The target is a bacterial short subunit dehydrogenase.

Target sequence: MNRLNEKVALVMGAGRGIGRATAKLFASEGAKVAVLSRTQTQIDAVVSEIAAAGGTAIGIRCDISEAEQILSAVDKVVTTWGAIDILVNNALDSSVVFSTVGLLPVSMTPC

Starting minibinder sequence: PSLADMILDVLYDKLDIDEKDVEEVYVLKDEDEEDENISRYAVTFFFKDGIVVVNVLIIKKDNGLEMKYKIVIIYGKDNDVFKRLRKR

Predicted structure:
């Protein structure tokens, strides 16, 4: 499905974990994805995975703790694709977390 | 029910999202997490005209599981649901 067709997404922390998974999902939905991470080898792998699946991505090495690097990354994305529609802020620490009391007595059957 | 189903049930309830408004939902697990007591998920809700992405943290406790969550994206045409979620 192309739910994000022609949308431009900048995904922070996209070299691993949930950022990588989100980048791949967005690309599979037609988004053009900028994969931001501090680790070039992780970036290259994610961009390669997206390209292999027929998606569109660019990789940008970026330390998000450095404001000038963020501004440079934004400029590269806008220069490349004209806009940024979606900004996924996975890597910026936020202590605004709802604590849900979801203490479920879970009986788990091993697989 | 699966952990993904439990996560979704909590999110539908806590965010007051009507399941009928959601066209598709993905529960994506962080496969790189090293702490055996922590699981991380990105949950993407596809609505007709937009998306909501929620980061979820599951913490193993002595007597169950604790869930923490944070809305990280609301993107799309503003509607009553999106307006309400933005006020949170």
């Amino acid at each position: 499905m192309n739910r994000l067709n022609e949308k431009v997404a900048l995904v922070m922390g996209a070299g691993r974990g949930i950022g990588r998974a989100t980048a791949k999902l967005f690309a599979s939905e037609g988004a053009k994805v900028a994969v931001l991470s501090r680790t070039q080898t992780q970036i290259d792998a994610v961009v390669s995975e997206i390209a292999a699946a027929g998606g569109t991505a660019i990789g940008i090495r970026c330390d998000i703790s450095e404001a000038e690097q963020i501004l440079s990354a934004v400029d590269k994305v806008v220069t490349t694709w004209g806009a940024i529609d979606i900004l996924v802020n996975n890597a910026l620490d936020s202590s605004v977390v709802f604590s849900t009391v979801g203490l479920l007595p879970v009986s788990m059957t091993p697989c | 029910p699966s952990l993904a189903d439990m996560i979704l049930d909590v999110l539908y309830d806590k965010l007051d999202i009507d399941e009928k408004d959601v066209e598709e939902v993905y529960v994506l697990k962080d496969e790189d997490e090293e702490d055996e007591n922590i699981s991380r998920y990105a949950v993407t809700f596809f609505f007709k005209d937009g998306i909501v992405v929620v980061n979820v943290l599951i913490i193993k406790k002595d007597n169950g599981l604790e869930m923490k969550y944070k809305i990280v994206i609301i993107y799309g045409k503003d509607n009553d649901v999106f307006k309400r979620l933005r006020k949170r």

All structures and binding effects described here are predicted by computation, and none is measured.

In round 1, changing the binder's arginine 88 to threonine is predicted to leave its affinity for the target about the same. This position ends the chain in a loop, where neither side chain keeps a steady contact with the target, so the positive charge appears dispensable. The starting design remains the best design so far.

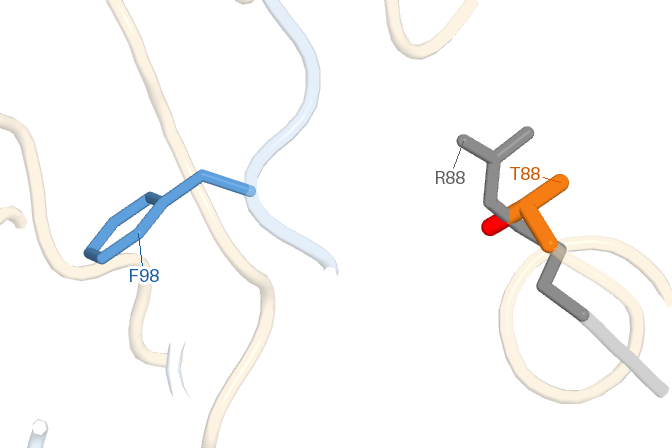
Arginine 88 to threonine, with the old side chain in gray, the new one in orange and target Phe98 in blue. Throughout, dashed lines are the polar contacts of just the one model drawn; some don't hold up in repeat predictions, and the text doesn't count them.

Given isoleucine 51 to valine and phenylalanine 82 to isoleucine in round 2, binding is expected to improve. In the binder's third strand, Ile51 rests against target Leu4 and Phe26, whereas the shorter valine only grazes Leu4. Position 82, in the second helix, makes no lasting target contact with either side chain. The contacts do not explain the gain, and neither change can be credited alone. Both are carried forward.

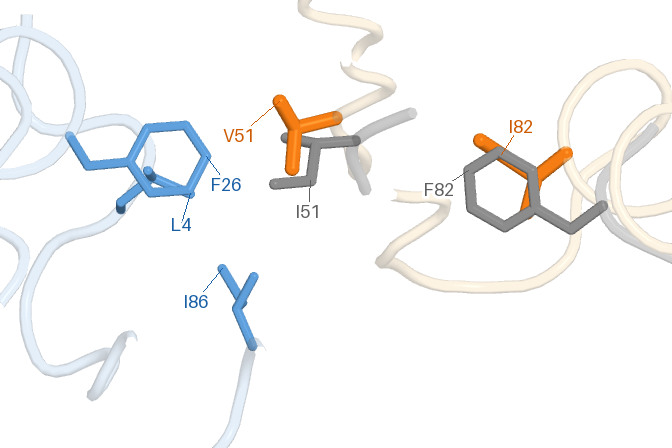
Isoleucine 51 to valine and phenylalanine 82 to isoleucine, with target Leu4, Phe26 and Ile86.

If the binder acquires isoleucine 74 to valine and arginine 86 to leucine, as in round 3, the complex is predicted to be less stable. Position 74 lies in the fourth strand and position 86 in the second helix. Neither engages the target steadily before or after, so any cause is probably indirect. The pair is dropped.

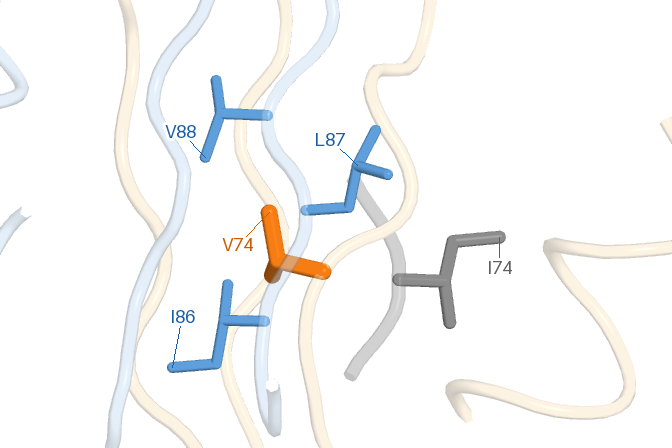
Isoleucine 74 to valine, with the old binder overlaid on the new pose beside target Ile86, Leu87 and Val88.

Round 4 examines valine 72 to alanine with tyrosine 75 to glutamate, and the computed result is a loss of binding relative to the best design so far. Both sit in the fourth strand. Val72 brushes target Leu87, Val88 and Asn90, while alanine brushes only Asn89. Tyr75 hydrogen bonds to target Lys7 and lies against Lys7, Asp85 and Ile86, of which glutamate keeps only Ile86. Removing the ring and placing a negative charge near target Asp85 may be costly, although the alanine could also contribute. Neither change is kept.

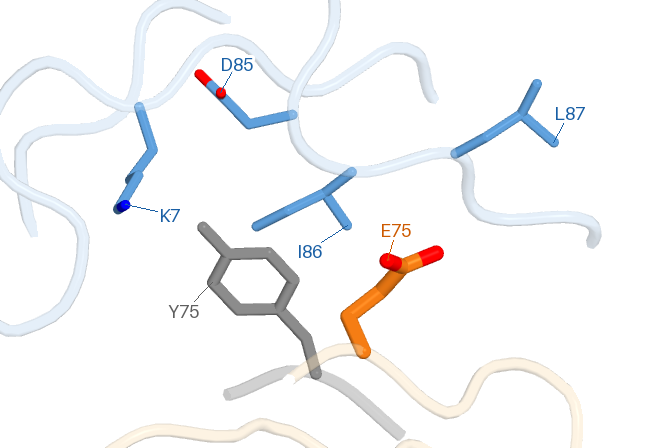
Tyrosine 75 to glutamate, with target Lys7, Asp85, Ile86 and Leu87.

Calculations for round 5 indicate that lysine 87 to leucine strongly disfavors complex formation. This second-helix position has no steady target partner in either form. Elsewhere, however, binder Glu66 loses its contact with target Gly102, and binder Met67 loses its backbone hydrogen bond to the same glycine. A hydrophobic residue here may shift the binder enough to loosen that pairing. Lys87 stays.

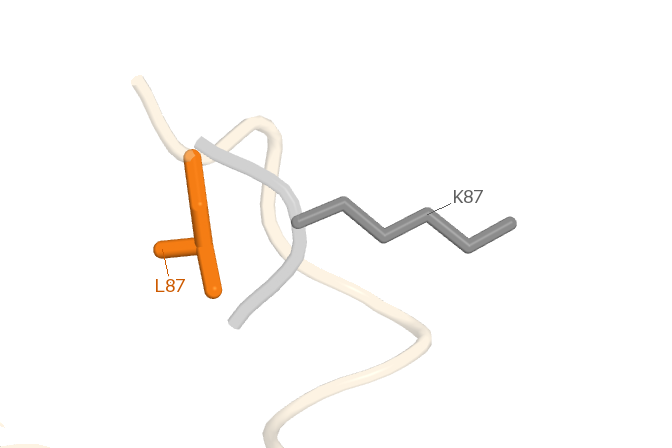
Lysine 87 to leucine, with the old binder overlaid on the new pose and no target residue near enough to draw.

In round 6, arginine 86 to leucine on its own sharply decreases the binder's predicted affinity. Neither residue holds a contact with the target, so the interface offers no direct explanation. The result suggests that this helix change could account for the loss in round 3, though why that pair suffers less is unclear. Arg86 is retained.

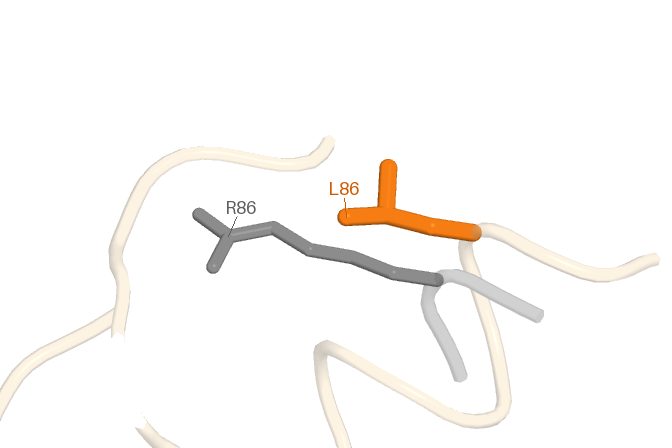
Arginine 86 to leucine, with no target residue close enough to show.

With arginine 40 to isoleucine and lysine 70 to glutamate in round 7, the model expects improved binding. In the second strand, Arg40 only skims target Ile18, whereas isoleucine settles against it, a natural match between branched hydrocarbon side chains. In the fourth strand, Lys70 contacts target Val97 and Phe98, and glutamate keeps Phe98. Better hydrophobic packing is a plausible source of the gain, but this round does not separate the changes. Both join the best design so far.

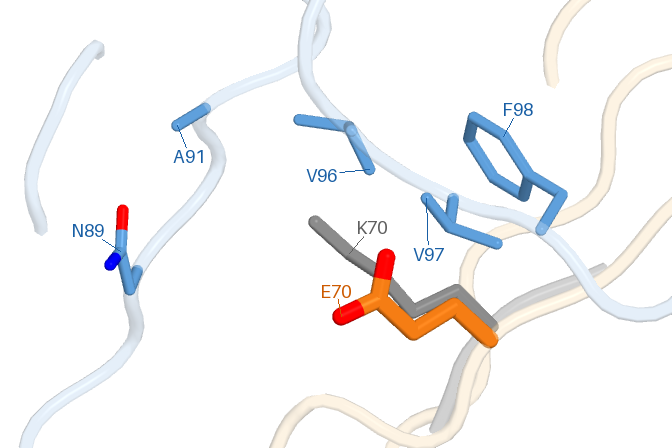
Lysine 70 to glutamate, with target residues including Val96, Val97 and Phe98.

Once the binder acquires isoleucine 73 to threonine in round 8, the modelled complex is more stable. Ile73, in the fourth strand, lies against target Ile86, Leu87 and Val88. Threonine keeps the branched shape that suits a strand, adds a hydroxyl group and hydrogen bonds to the backbone of target Leu87. Binder Val72 also gains a backbone hydrogen bond with target Asn89, while binder Val51 and Lys60 now reach target Phe26 and Met108, respectively. The smaller polar residue may let the binder and target strands pair more closely. The change is carried forward.

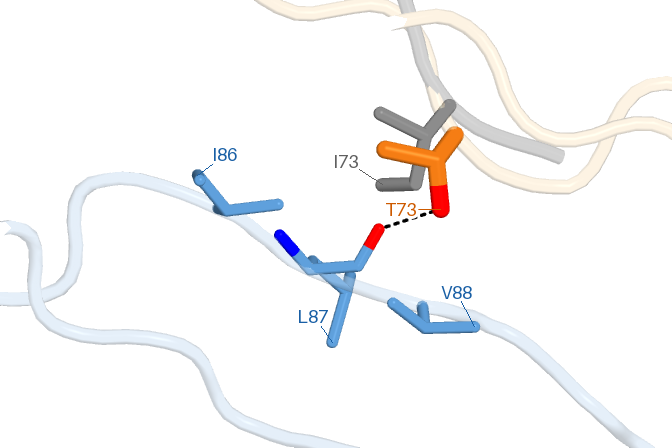
Isoleucine 73 to threonine, with target Ile86, Leu87 and Val88.

Round 9 tests valine 72 to glutamine, and predicted binding falls below that of the best design so far. Both residues rest against target Asn89. Glutamine still hydrogen bonds to its backbone, but valine's backbone-to-backbone pairing is gone, as is the hydrogen bond from binder Asn55 to target Asn90. A long, flexible side chain may support this stretch of strand less well than valine, which is kept.

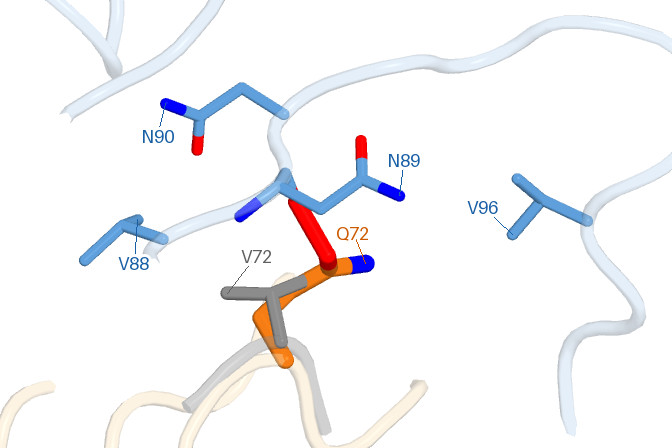
Valine 72 to glutamine, with target Val88, Asn89, Asn90 and Val96.

In round 10, calculations indicate that alanine 42 to tryptophan with phenylalanine 46 to tryptophan heavily disfavors the complex. Both are in the second strand. Ala42 contacts target Ile18, and tryptophan extends to Thr22, Val88 and Asn90. Phe46 covers target Arg3, Leu4 and Glu29, and tryptophan adds Leu25 and Phe26. Binder Asp32 gains a salt bridge to target Arg16, and binder Tyr75 reaches target Leu4. Yet binder Glu24, Leu28 and Asp30 lose their respective contacts with target Arg3, Leu25 and Gly17. The bulky rings may prop the neighboring strand and loop away from the target. Both changes are discarded.

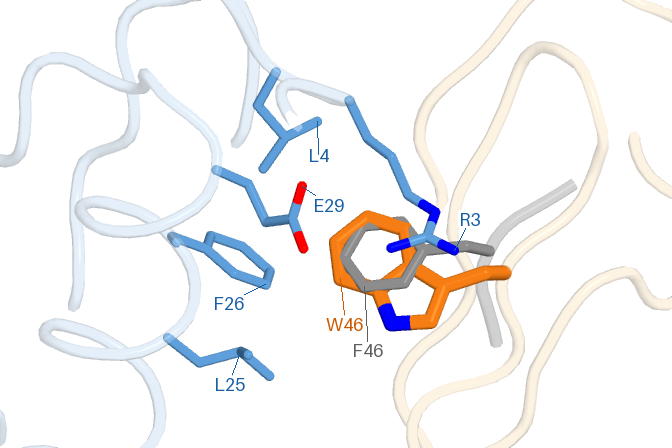
Phenylalanine 46 to tryptophan, with target Arg3, Leu4, Leu25, Phe26 and Glu29.

In round 11, aspartate 30 to phenylalanine and lysine 68 to leucine together greatly decrease the binder's predicted affinity. In the loop after the first strand, phenylalanine keeps aspartate's contacts with target Gly17 and Ile18 and adds Arg16. Binder Asp32, however, loses its packing and backbone hydrogen bond with that arginine, suggesting that the ring displaces it. In the fourth strand, Lys68 spans target Phe98 and Thr100, while the shorter leucine reaches only Phe98. Binder Met6 also parts from target Val106. Either change could be responsible, and neither is kept.

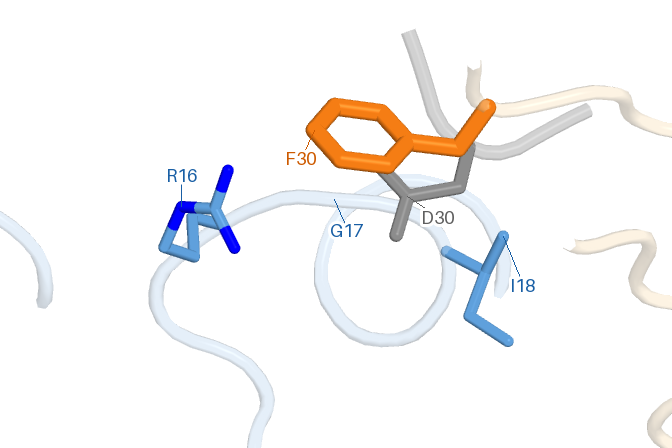
Aspartate 30 to phenylalanine, with target Arg16, Gly17 and Ile18.

Given tyrosine 41 to phenylalanine and tyrosine 75 to histidine in round 12, expected binding is essentially unaltered. Either ring at second-strand position 41 only grazes target Ile18. His75 gives up target Lys7 but stays against Asp85 and Ile86 and hydrogen bonds to the Asp85 backbone. Binder Lys60 loses target Met108. Together with round 4, this suggests that a ring over target Asp85 and Ile86 matters more than the particular bond to Lys7. Both tyrosines stay.

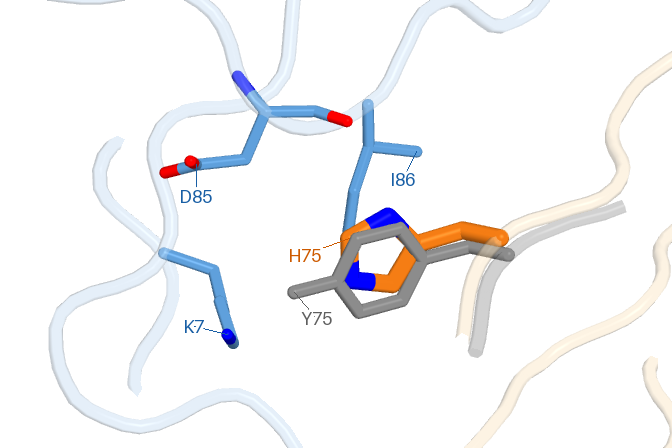
Tyrosine 75 to histidine, with target Lys7, Asp85 and Ile86.

If the binder takes on aspartate 32 to leucine and threonine 73 to phenylalanine, as in round 13, the predicted complex is far less stable. Loop residue Asp32 lies against target Arg16 and Gly17 and hydrogen bonds to both, while Thr73 bonds to the backbone of target Leu87. The variant cannot be placed reliably on the target, so its contacts are unknown. Neither new side chain can hydrogen bond, which may weaken both attachment points, but their separate effects are unresolved. The pair is dropped.

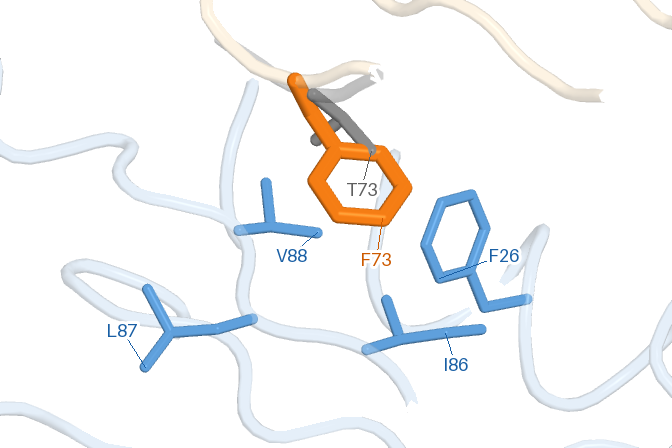
Threonine 73 to phenylalanine, with target Phe26, Ile86, Leu87 and Val88.

Round 14 examines lysine 14 to glutamate with glutamate 70 to lysine, and computed binding is on a par with the best design so far. In the first helix, Glu14 rests on target Val101, which lysine only brushes. Lys70 keeps target Phe98 and trades glutamate's hydrogen bond to Ser94 for contact with Val96. Binder Lys60 again loses target Met108. Position 70 seems to accept either charge, hinting that Ile40 matters more in round 7, although Glu14 could be compensating here. Neither change is adopted.

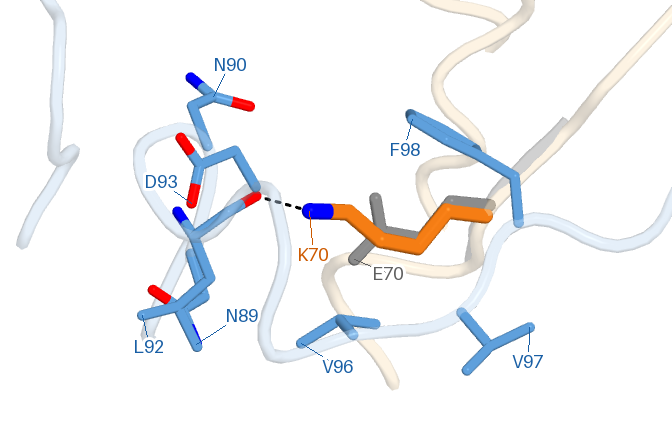
Glutamate 70 to lysine, with target residues including Asp93, Val96, Val97 and Phe98.

Calculations for round 15 indicate that methionine 67 to valine is roughly neutral toward complex formation. Both fourth-strand residues form backbone hydrogen bonds with target Val101 and Gly102 and nestle against Val101 and Leu104. A smaller hydrophobic side chain thus appears sufficient, even though binder Lys60 and Glu66 lose target Met108 and Thr100, respectively. Met67 is retained.

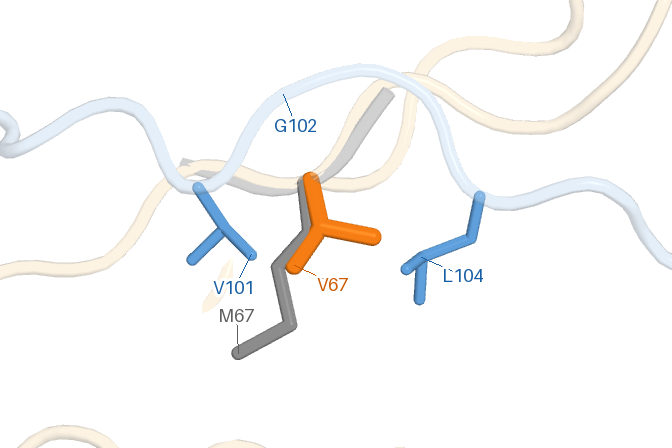
Methionine 67 to valine, with target Val101, Gly102 and Leu104.

In round 16, asparagine 63 to glutamine does not appreciably alter the binder's predicted affinity. Either amide at this loop position makes only glancing contact with target Leu103. The contact between binder Lys60 and target Met108 disappears again without evident cost, so it probably contributes little. Asn63 stays.

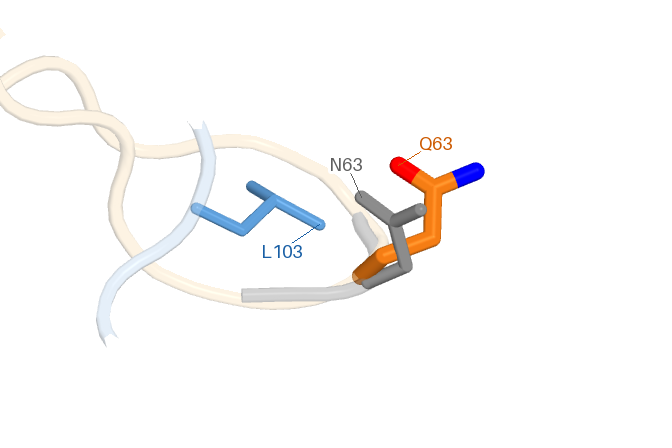
Asparagine 63 to glutamine, with target Leu103.

With phenylalanine 46 to glutamine in round 17, the model expects greatly diminished binding. The ring spans target Arg3, Leu4 and Glu29, whereas glutamine holds only Arg3. Binder Tyr26 gains a hydrogen bond to target Glu29, and binder Lys60 loses target Met108. The new polar bond apparently cannot replace aromatic packing over target Leu4 and the hydrocarbon stems of the nearby charged residues. Phe46 is kept.

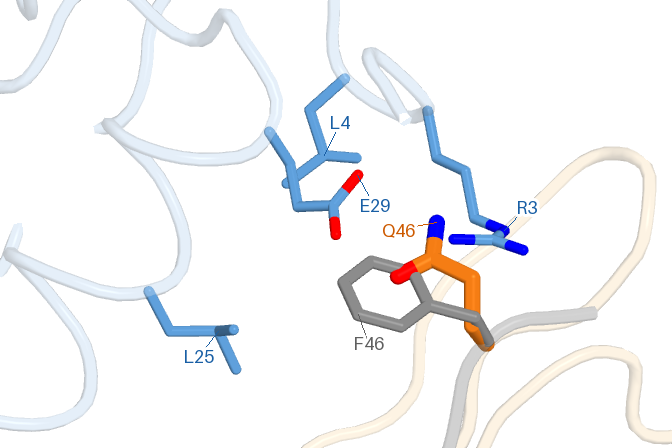
Phenylalanine 46 to glutamine, with target Arg3, Leu4, Leu25 and Glu29.

The best design overall comes from round 8 and is predicted to bind far better than the starting design, with a confidently modelled interface. It carries arginine 40 to isoleucine, isoleucine 51 to valine, lysine 70 to glutamate, isoleucine 73 to threonine and phenylalanine 82 to isoleucine.

Final sequence: PSLADMILDVLYDKLDIDEKDVEEVYVLKDEDEEDENISIYAVTFFFKDGVVVVNVLIIKKDNGLEMKYEIVTIYGKDNDVIKRLRKR

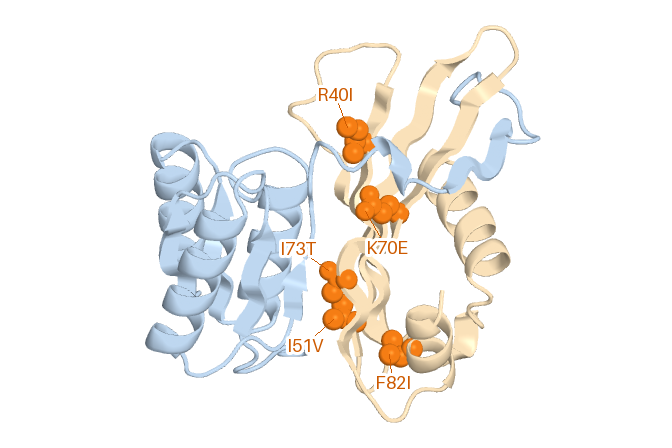
The whole final complex, with the target in pale blue, the binder in pale orange and side chains that differ from the start as orange spheres.

Against this target, the predictions favor a binder whose fourth strand pairs with the target backbone: binder Leu65 with target Leu104, Met67 with Val101 and Gly102, Tyr69 with Ser99, and Val72 with Asn89. Along that strand they favor valine at 72, a small hydrogen-bonding threonine at 73 and probably a polar ring at 75. Position 67 tolerates a smaller hydrophobic residue, and 70 appears to accept either charge.

The predictions also favor moderately sized side chains over the target helix, with binder Ile40 and Ala42 on target Ile18, binder Tyr26, Leu28 and Thr44 on target Leu25, and binder Val51 and Val53 on target Phe26. Phenylalanine suits binder position 46, over target Arg3, Leu4 and Glu29. Polar links complete the modelled interface, from binder Glu24 to target Arg3, Asp32 to Arg16 and Gly17, and Asn55 to Asn90.

The predictions argue against glutamine at binder position 46 or 72, and against leucine at 86 or 87, even though that end of the helix makes no steady target contact. On the less certain evidence of paired changes, they also discourage glutamate at 75, tryptophans at 42 and 46, and large hydrophobic residues at 30, 32 and 73. Added bulk can touch more of the target and still weaken predicted binding when established contacts give way.